The target was a STAS domain-containing protein from Rhodospirillales.

Target sequence: MKYELSDAGGQRVLVLRDQLTDADRAVMETVIPQLLAGGVKTVCVDLERLDYMDSAGLGMLLTMRDRAGKAGVQIRLSKPRGDVKDLLALACFDTLFTIDP

Starting antibody Fv, numbered sequentially along each chain: VH: EVQLLESGGGLVQPGGSLRLSCAASGFTSNEGRMSWVRQAPGKGLEWVSSITLDSGRIYYADSVKGRFTISRDNSKNTLYLQMNSLRAEDTAVYYCARSFKVQTTPGRLKVVWGQGTTVTVSS VL: QAVLTQPASLSASPGASASLTCTLRSGFNVGGHVIYWYQQKPGSPPQYLLRYLSDSFKQQGSGVPSRFSGSKDASANAGILLISGLQSEDEADYYCMIPYGGARVFGGGTKLTVL

Modelled complex:
Amino acid sequence: MKYELSDAGGQRVLVLRDQLTDADRAVMETVIPQLLAGGVKTVCVDLERLDYMDSAGLGMLLTMRDRAGKAGVQIRLSKPRGDVKDLLALACFDTLFTIDP
Amino acid sequence: EVQLLESGGGLVQPGGSLRLSCAASGFTSNEGRMSWVRQAPGKGLEWVSSITLDSGRIYYADSVKGRFTISRDNSKNTLYLQMNSLRAEDTAVYYCARSFKVQTTPGRLKVVWGQGTTVTVSS
Amino acid sequence: QAVLTQPASLSASPGASASLTCTLRSGFNVGGHVIYWYQQKPGSPPQYLLRYLSDSFKQQGSGVPSRFSGSKDASANAGILLISGLQSEDEADYYCMIPYGGARVFGGGTKLTVL
């Protein structure tokens, strides 16, 4: 996985690229604290450039949501496409996250 | 009723070119994925190329990269496969397939296949 | 080495069950992948049967009889298509597929004969 973390327009944005799989667990563990730092209230995870995700990727998004919730931070997902969009729908993630089209 | 109809197959010599078409009808959204999948005589299925309809992302099998180009014309509801530098191993039935979500049953996926068009690459 | 391996053929009796395996190559974990299954009868295009990620996240294709079901065998690193109550019309070629990195990876197919 490639990623970019930025603050824009009062919102923290995590852009994910390429793929999110089990191999990315260690990197994601370093990203989550950065994502939640500094008293932010909402984080957007931009999925537009993510080509692929496996079930470990689903688990990492759930872990992110759980830790963010404990820190008073809302996670939103944005612009899933293709296979990523299909996997999120199969797993009913629209009941767990706000997903922006 | 959603339907796919392939055309443009035929006999061509090695090094030649063909363009396959897949006409789509009955689809109500610009969501999903369209793919070309081929099957050599007596062999299994081999994925060739895909395009995502909502984002226009294009993917190719390694065996066809640089020789085949997938494209679409939304105004005609048509998917194309431009095949250049054809080889004997490209001989196959070429299927067009589309996956999409059923709007009345969230989370349910439909997959529709065409009847296929035959490409024969022979000197 | 092929990413997905299926046995070339399988035979079973009418009324019995058939268990068709789709084994992932070392380096892939079956638990992480959505396994798609397709049926193909001679002279016809493939037809989508079902997809399986887990018992909680699976989907039967439209019009596909409930005697077709998916599962996984983690110890064998394999997806499984189970066909119970076999009927003569179940005689066909069966393919598994996984989406991976934007690609679609098919197995080699299993010819099921109902004798």

All structures and binding effects were predicted from modelled interfaces, and none was measured.

## Mutant 1: light H33Y

In CDR-L1, light His33 formed a hydrogen bond with target Tyr52. Consider its swap to tyrosine, which greatly worsened predicted binding. The mutant could not be placed reliably on the target, so its contacts were unknown, although the larger ring may have been hard to accommodate. The starting antibody remained the parent sequence.

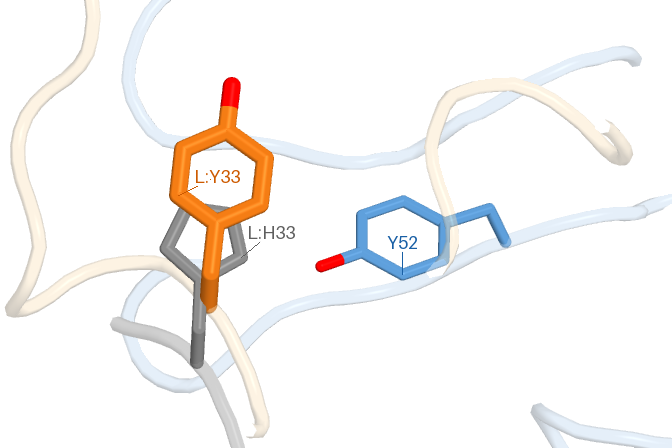
Light H33Y is shown beside target Tyr52, with the old side chain gray, the new one orange and the target blue. These views use one predicted model apiece and draw its polar contacts as dashes; some don't hold up in repeat predictions, and the text doesn't count them.

## Mutant 2: heavy K101L

Heavy Lys101, in CDR-H3, only grazed target Lys85 and Ala89. The model output for K101L was greatly improved binding, and this mutant became the parent sequence. Leucine packed against both residues, probably providing a nonpolar contact while removing a positive charge near target Lys85. Elsewhere, heavy Arg33 and Asp54 gained salt bridges to target Asp86 and Arg81, respectively, while heavy Glu31 lost its bridge to target Lys85.

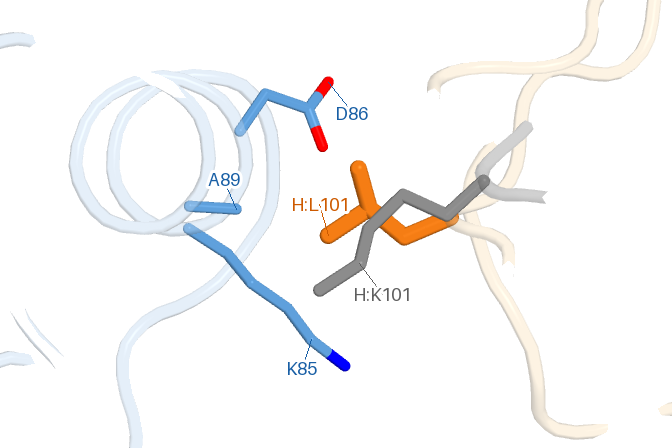
Heavy K101L is shown with target Lys85, Asp86 and Ala89.

## Mutant 3: light G101F

Light Gly101, in CDR-L3, made scant contact with target Gln19 and Tyr52. The G101F variant's predicted engagement with the target held about steady, and the swap was not kept. The new ring rested against both residues, but losses elsewhere, including the hydrogen bond from heavy Tyr59 to target Asp51, may have offset that packing.

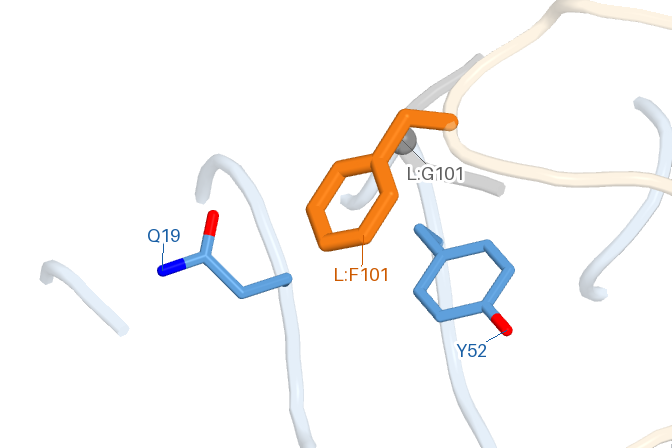
Light G101F is shown with target Gln19 and Tyr52.

## Mutant 4: light Y100M

The neighboring light Tyr100 lay against target Tyr52. Consider Y100M, which sharply weakened modelled binding and was set aside. Methionine only brushed the target tyrosine, suggesting that a slender, flexible side chain was a poor substitute for a broad aromatic ring.

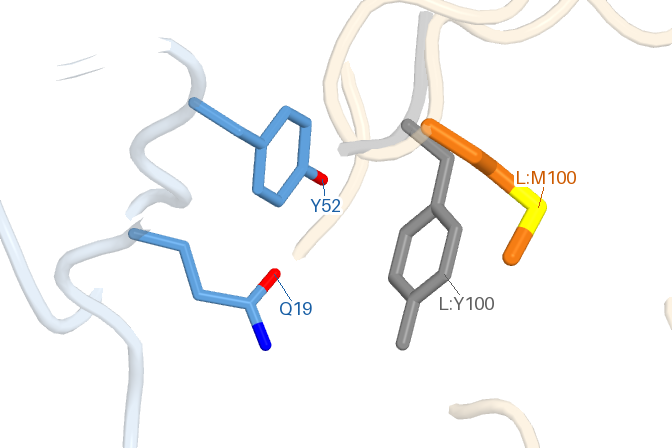
Light Y100M is shown with target Gln19 and Tyr52.

## Mutant 5: light F57I + light G101Y

Light Phe57, in CDR-L2, touched target Ala91, while light Gly101 hardly reached target Gln19 and Tyr52. For F57I + G101Y, the model indicated improved binding, and both swaps entered the parent sequence. Light Ile57 fitted against target Leu90 as well as Ala91, and light Tyr101 packed against target Gln19 and Tyr52. Heavy-chain contacts also shifted, with Glu31 regaining its salt bridge. Better packing at either site could have explained the gain, but neither swap was tested alone.

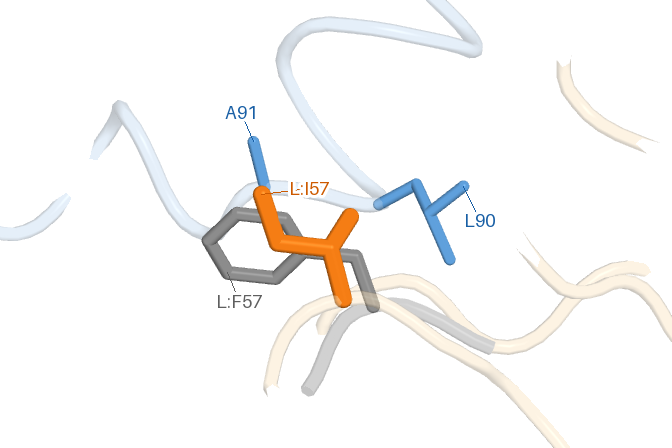
Light F57I is shown with target Leu90 and Ala91.

## Mutant 6: light L53F

Light Leu53, in CDR-L2, sat against Ser55 in a target helix. The L53F variant's computed engagement faded steeply, so leucine stayed. Phenylalanine still touched the serine, but the backbones of light Gly31 and Gly32 lost their hydrogen bonds to it. The bulkier ring probably disturbed the close approach of CDR-L1.

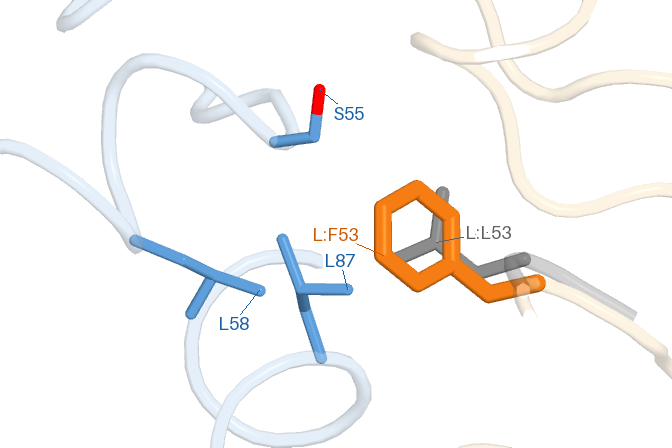
Light L53F is shown with target Ser55, Leu58 and Leu87.

## Mutant 7: light R51I

Light Arg51, a framework residue, leaned on target Leu90. Consider R51I, which lowered predicted affinity and was not carried forward. Isoleucine preserved that contact, but light Val34 lost its own with target Leu90, and heavy Arg57 no longer packed against target Asp51. New hydrogen bonds appeared elsewhere, so the contacts did not clearly explain the decline.

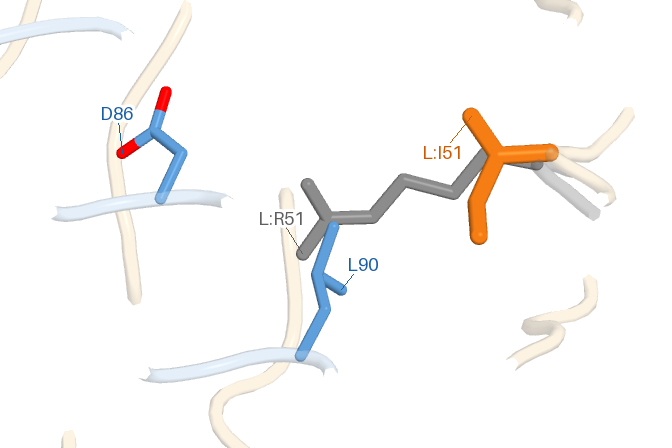
Light R51I is shown with target Asp86 and Leu90.

## Mutant 8: heavy D54K

In CDR-H2, heavy Asp54 lay against target Arg81 and hydrogen-bonded to the backbone of target Gly82. Modelling of D54K gave impaired binding, and the parent sequence stood. Lysine still touched the arginine but brought a like charge close to it and lacked the hydrogen bond. Repulsion and the missing bond were both plausible causes.

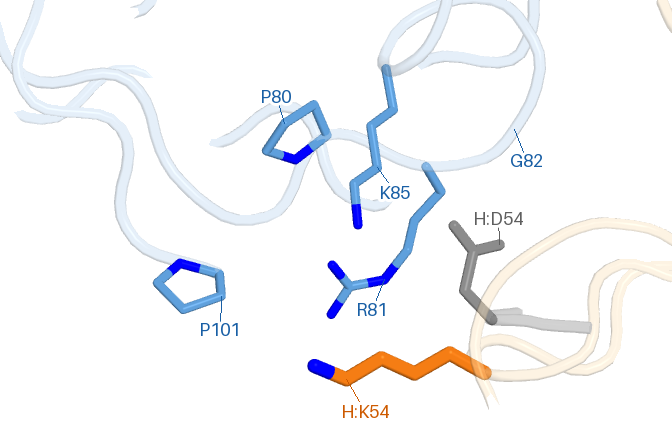
Heavy D54K is shown with target residues including Arg81, Gly82 and Lys85.

## Mutant 9: light G32K

Light Gly32, in CDR-L1, shared a backbone-to-backbone hydrogen bond with target Ser55. The G32K variant's engagement was predicted to remain much the same, and the swap was not adopted. Lysine retained the bond and added packing and a salt bridge with target Asp22. The cost of stripping water from the charges may have cancelled their attraction.

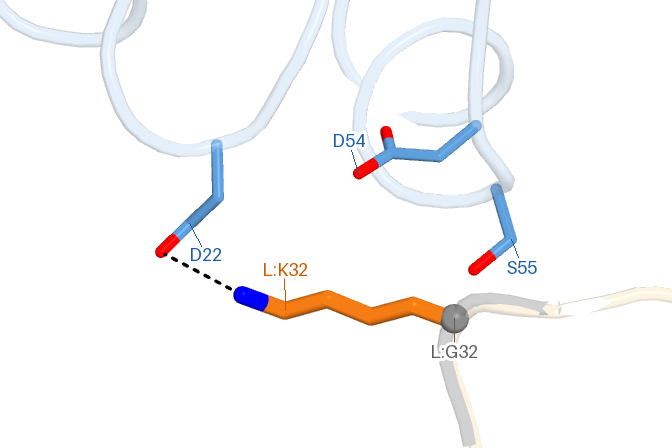
Light G32K is shown with target Asp22, Asp54 and Ser55.

## Mutant 10: heavy L101W

Heavy Leu101 rested on target Lys85 and Ala89. Consider L101W, which left computed binding essentially unchanged, so leucine was retained. Tryptophan kept only the packing against the alanine, while target Asp86 gained a hydrogen bond from light Tyr36 and a salt bridge with light Arg51. These changes seemed to balance, and the site apparently accepted either hydrophobic residue.

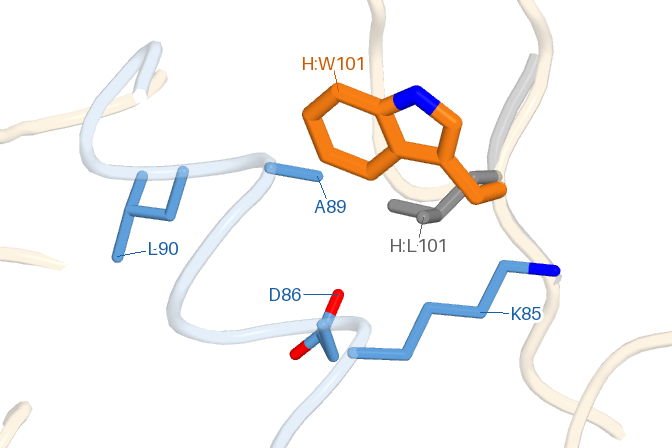
Heavy L101W is shown with target Lys85, Asp86, Ala89 and Leu90.

## Mutant 11: light G31T + light P99E

The backbone of light Gly31 hydrogen-bonded to target Ser55, and light Pro99 skimmed target Tyr52 and Asp83. The model output for G31T + P99E was poorer binding, and the pair was dropped. Light Thr31 lost the hydrogen bond and scarcely met the serine. Light Glu99 packed against target Tyr52 and Asp83, placing its negative charge beside that of the aspartate. Either the lost bond or the repulsion could have been responsible.

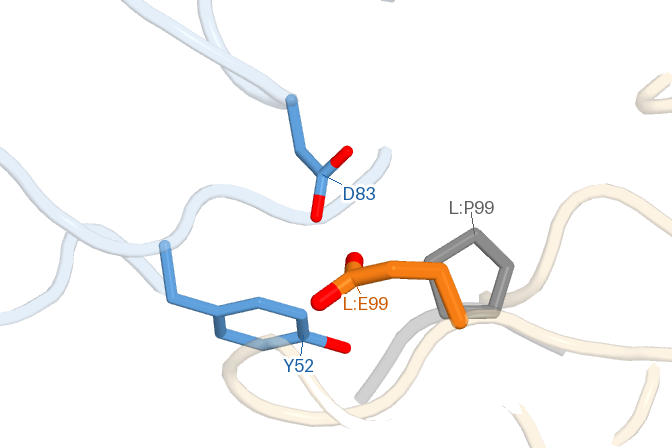
Light P99E is shown with target Tyr52 and Asp83.

## Mutant 12: light L53I

Light Leu53 still abutted target Ser55 in the parent sequence. The L53I variant's modelled engagement stayed roughly level, and the swap was not kept. Isoleucine packed against target Leu90 instead and, unlike phenylalanine, spared the CDR-L1 backbone hydrogen bonds. This suggested that the position tolerated a change of branching better than added bulk.

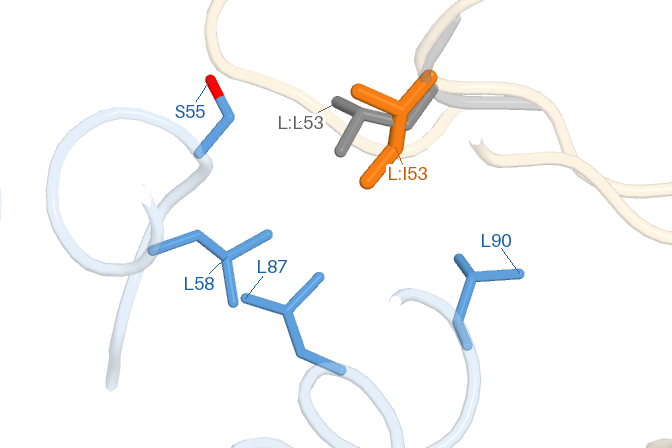
Light L53I is shown with target Ser55, Leu58, Leu87 and Leu90.

## Mutant 13: light G32L

Light Gly32 held target Ser55 through its backbone and had no side chain to offer. Consider G32L, which strengthened predicted binding and joined the parent sequence. Leucine kept the hydrogen bond and settled against target Asp22 and Asp54. Since lysine had brought no clear gain here, shape and surface coverage probably mattered more than complementary charge, even beside acidic residues.

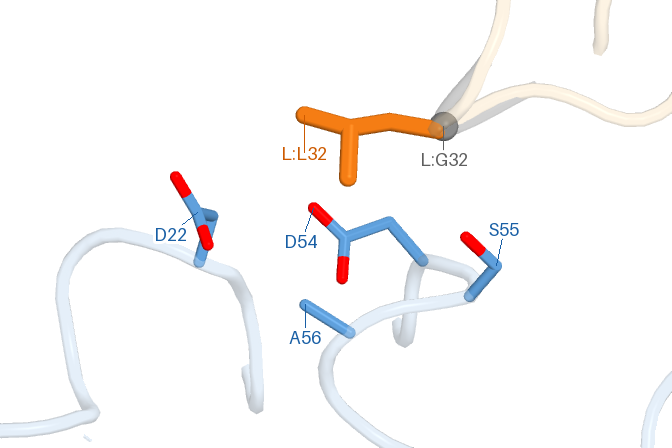
Light G32L is shown with target Asp22, Asp54, Ser55 and Ala56.

## Mutant 14: heavy R57S

Heavy Arg57, in CDR-H2, packed and formed a salt bridge with target Asp51, and it hydrogen-bonded to the backbone of target Glu48. For R57S, the model returned nearly unaltered binding, and arginine stayed. Serine made no lasting contact with the target. The arginine's interactions may have only just repaid the cost of dehydrating and immobilizing it.

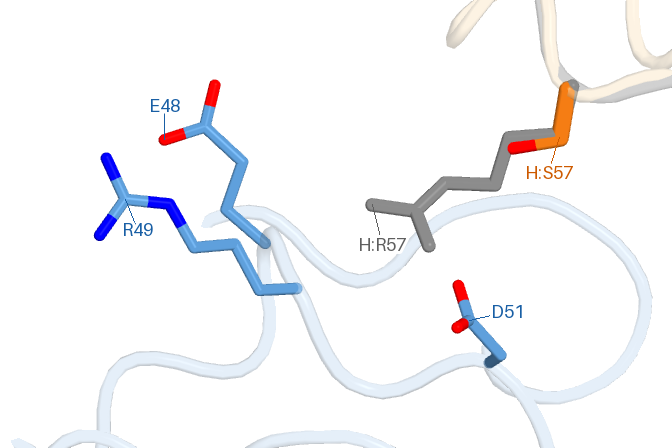
Heavy R57S is shown with target Glu48, Arg49 and Asp51.

## Mutant 15: heavy E31Y + light Y100V

Heavy Glu31, in CDR-H1, formed a salt bridge with target Lys85, while light Tyr100 by now touched target Tyr52 only lightly. The E31Y + Y100V variant's predicted engagement weakened, and neither swap was retained. Heavy Tyr31 found no stable partner, and light Val100 remained at the margin of target Tyr52. Heavy Asp54 also lost its hydrogen bond, though light Tyr101 gained one to target Asp51. The lost salt bridge and the removal of the light-chain ring were both possible causes, but their effects could not be separated.

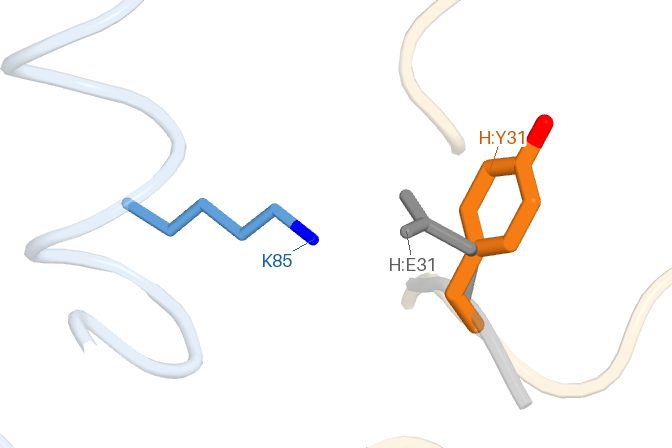
Heavy E31Y is shown with target Lys85.

## Mutant 16: heavy S55Q

Heavy Ser55, in CDR-H2, lay against target Arg81. Consider S55Q, which made little difference to computed binding and was not adopted. Glutamine maintained that contact, while heavy Asp54 lost its hold on target Arg81 and Gly82. The contacts did not explain why those losses cost so little.

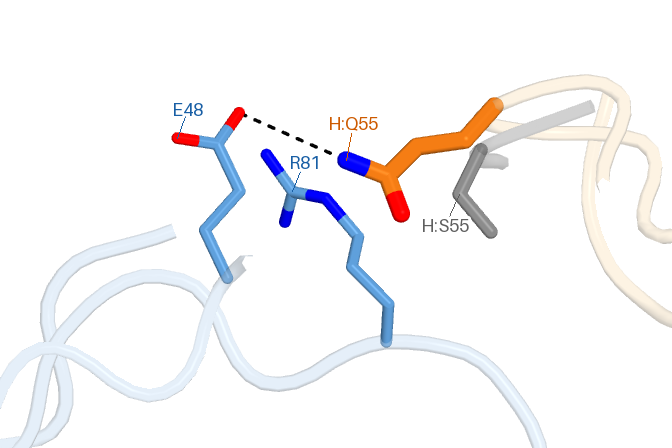
Heavy S55Q is shown with target Glu48 and Arg81.

## The resulting antibody

The best design in the series carried heavy K101L and light G32L + F57I + G101Y. Its interface was modelled with confidence, and its predicted binding was far better than that of the starting antibody.

Final sequence: VH: EVQLLESGGGLVQPGGSLRLSCAASGFTSNEGRMSWVRQAPGKGLEWVSSITLDSGRIYYADSVKGRFTISRDNSKNTLYLQMNSLRAEDTAVYYCARSFLVQTTPGRLKVVWGQGTTVTVSS VL: QAVLTQPASLSASPGASASLTCTLRSGFNVGLHVIYWYQQKPGSPPQYLLRYLSDSIKQQGSGVPSRFSGSKDASANAGILLISGLQSEDEADYYCMIPYYGARVFGGGTKLTVL

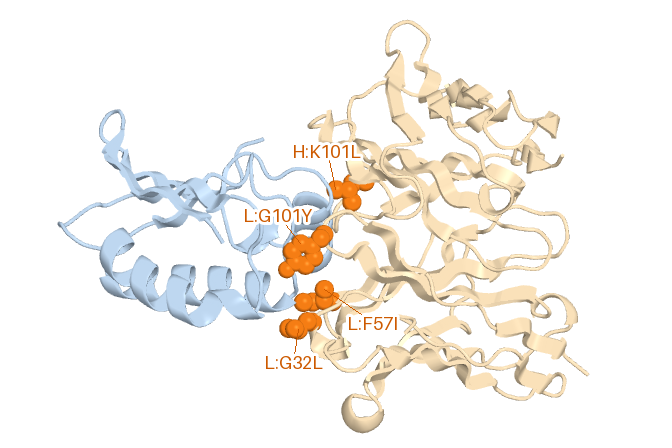
The final complex is shown with the target pale blue, the antibody pale orange and the side chains that differ from the start as orange spheres.

The predictions favored hydrophobic side chains at two individually tested sites: leucine or tryptophan at heavy 101, against target Ala89, and leucine at light 32, against target Asp22 and Asp54. Light Ile57 and Tyr101 were favored as a pair, the first beside target Leu90 and Ala91 and the second beside target Gln19 and Tyr52.

The models also preferred keeping light His33 and Tyr100 near target Tyr52, light Arg51 against target Leu90, and acidic heavy Asp54 beside target Arg81. They favored leucine or isoleucine at light 53, with the backbone hydrogen bonds from light 31 and 32 to target Ser55 intact. Heavy Glu31 paired with target Lys85, and heavy Arg33 and light Arg104 with target Asp83, but none of these was tested alone. Salt bridges from light 32 or heavy 57 appeared optional. The predictions argued against larger rings at light 33 and 53, positive charge at heavy 54 and, less certainly, negative charge beside target Asp83.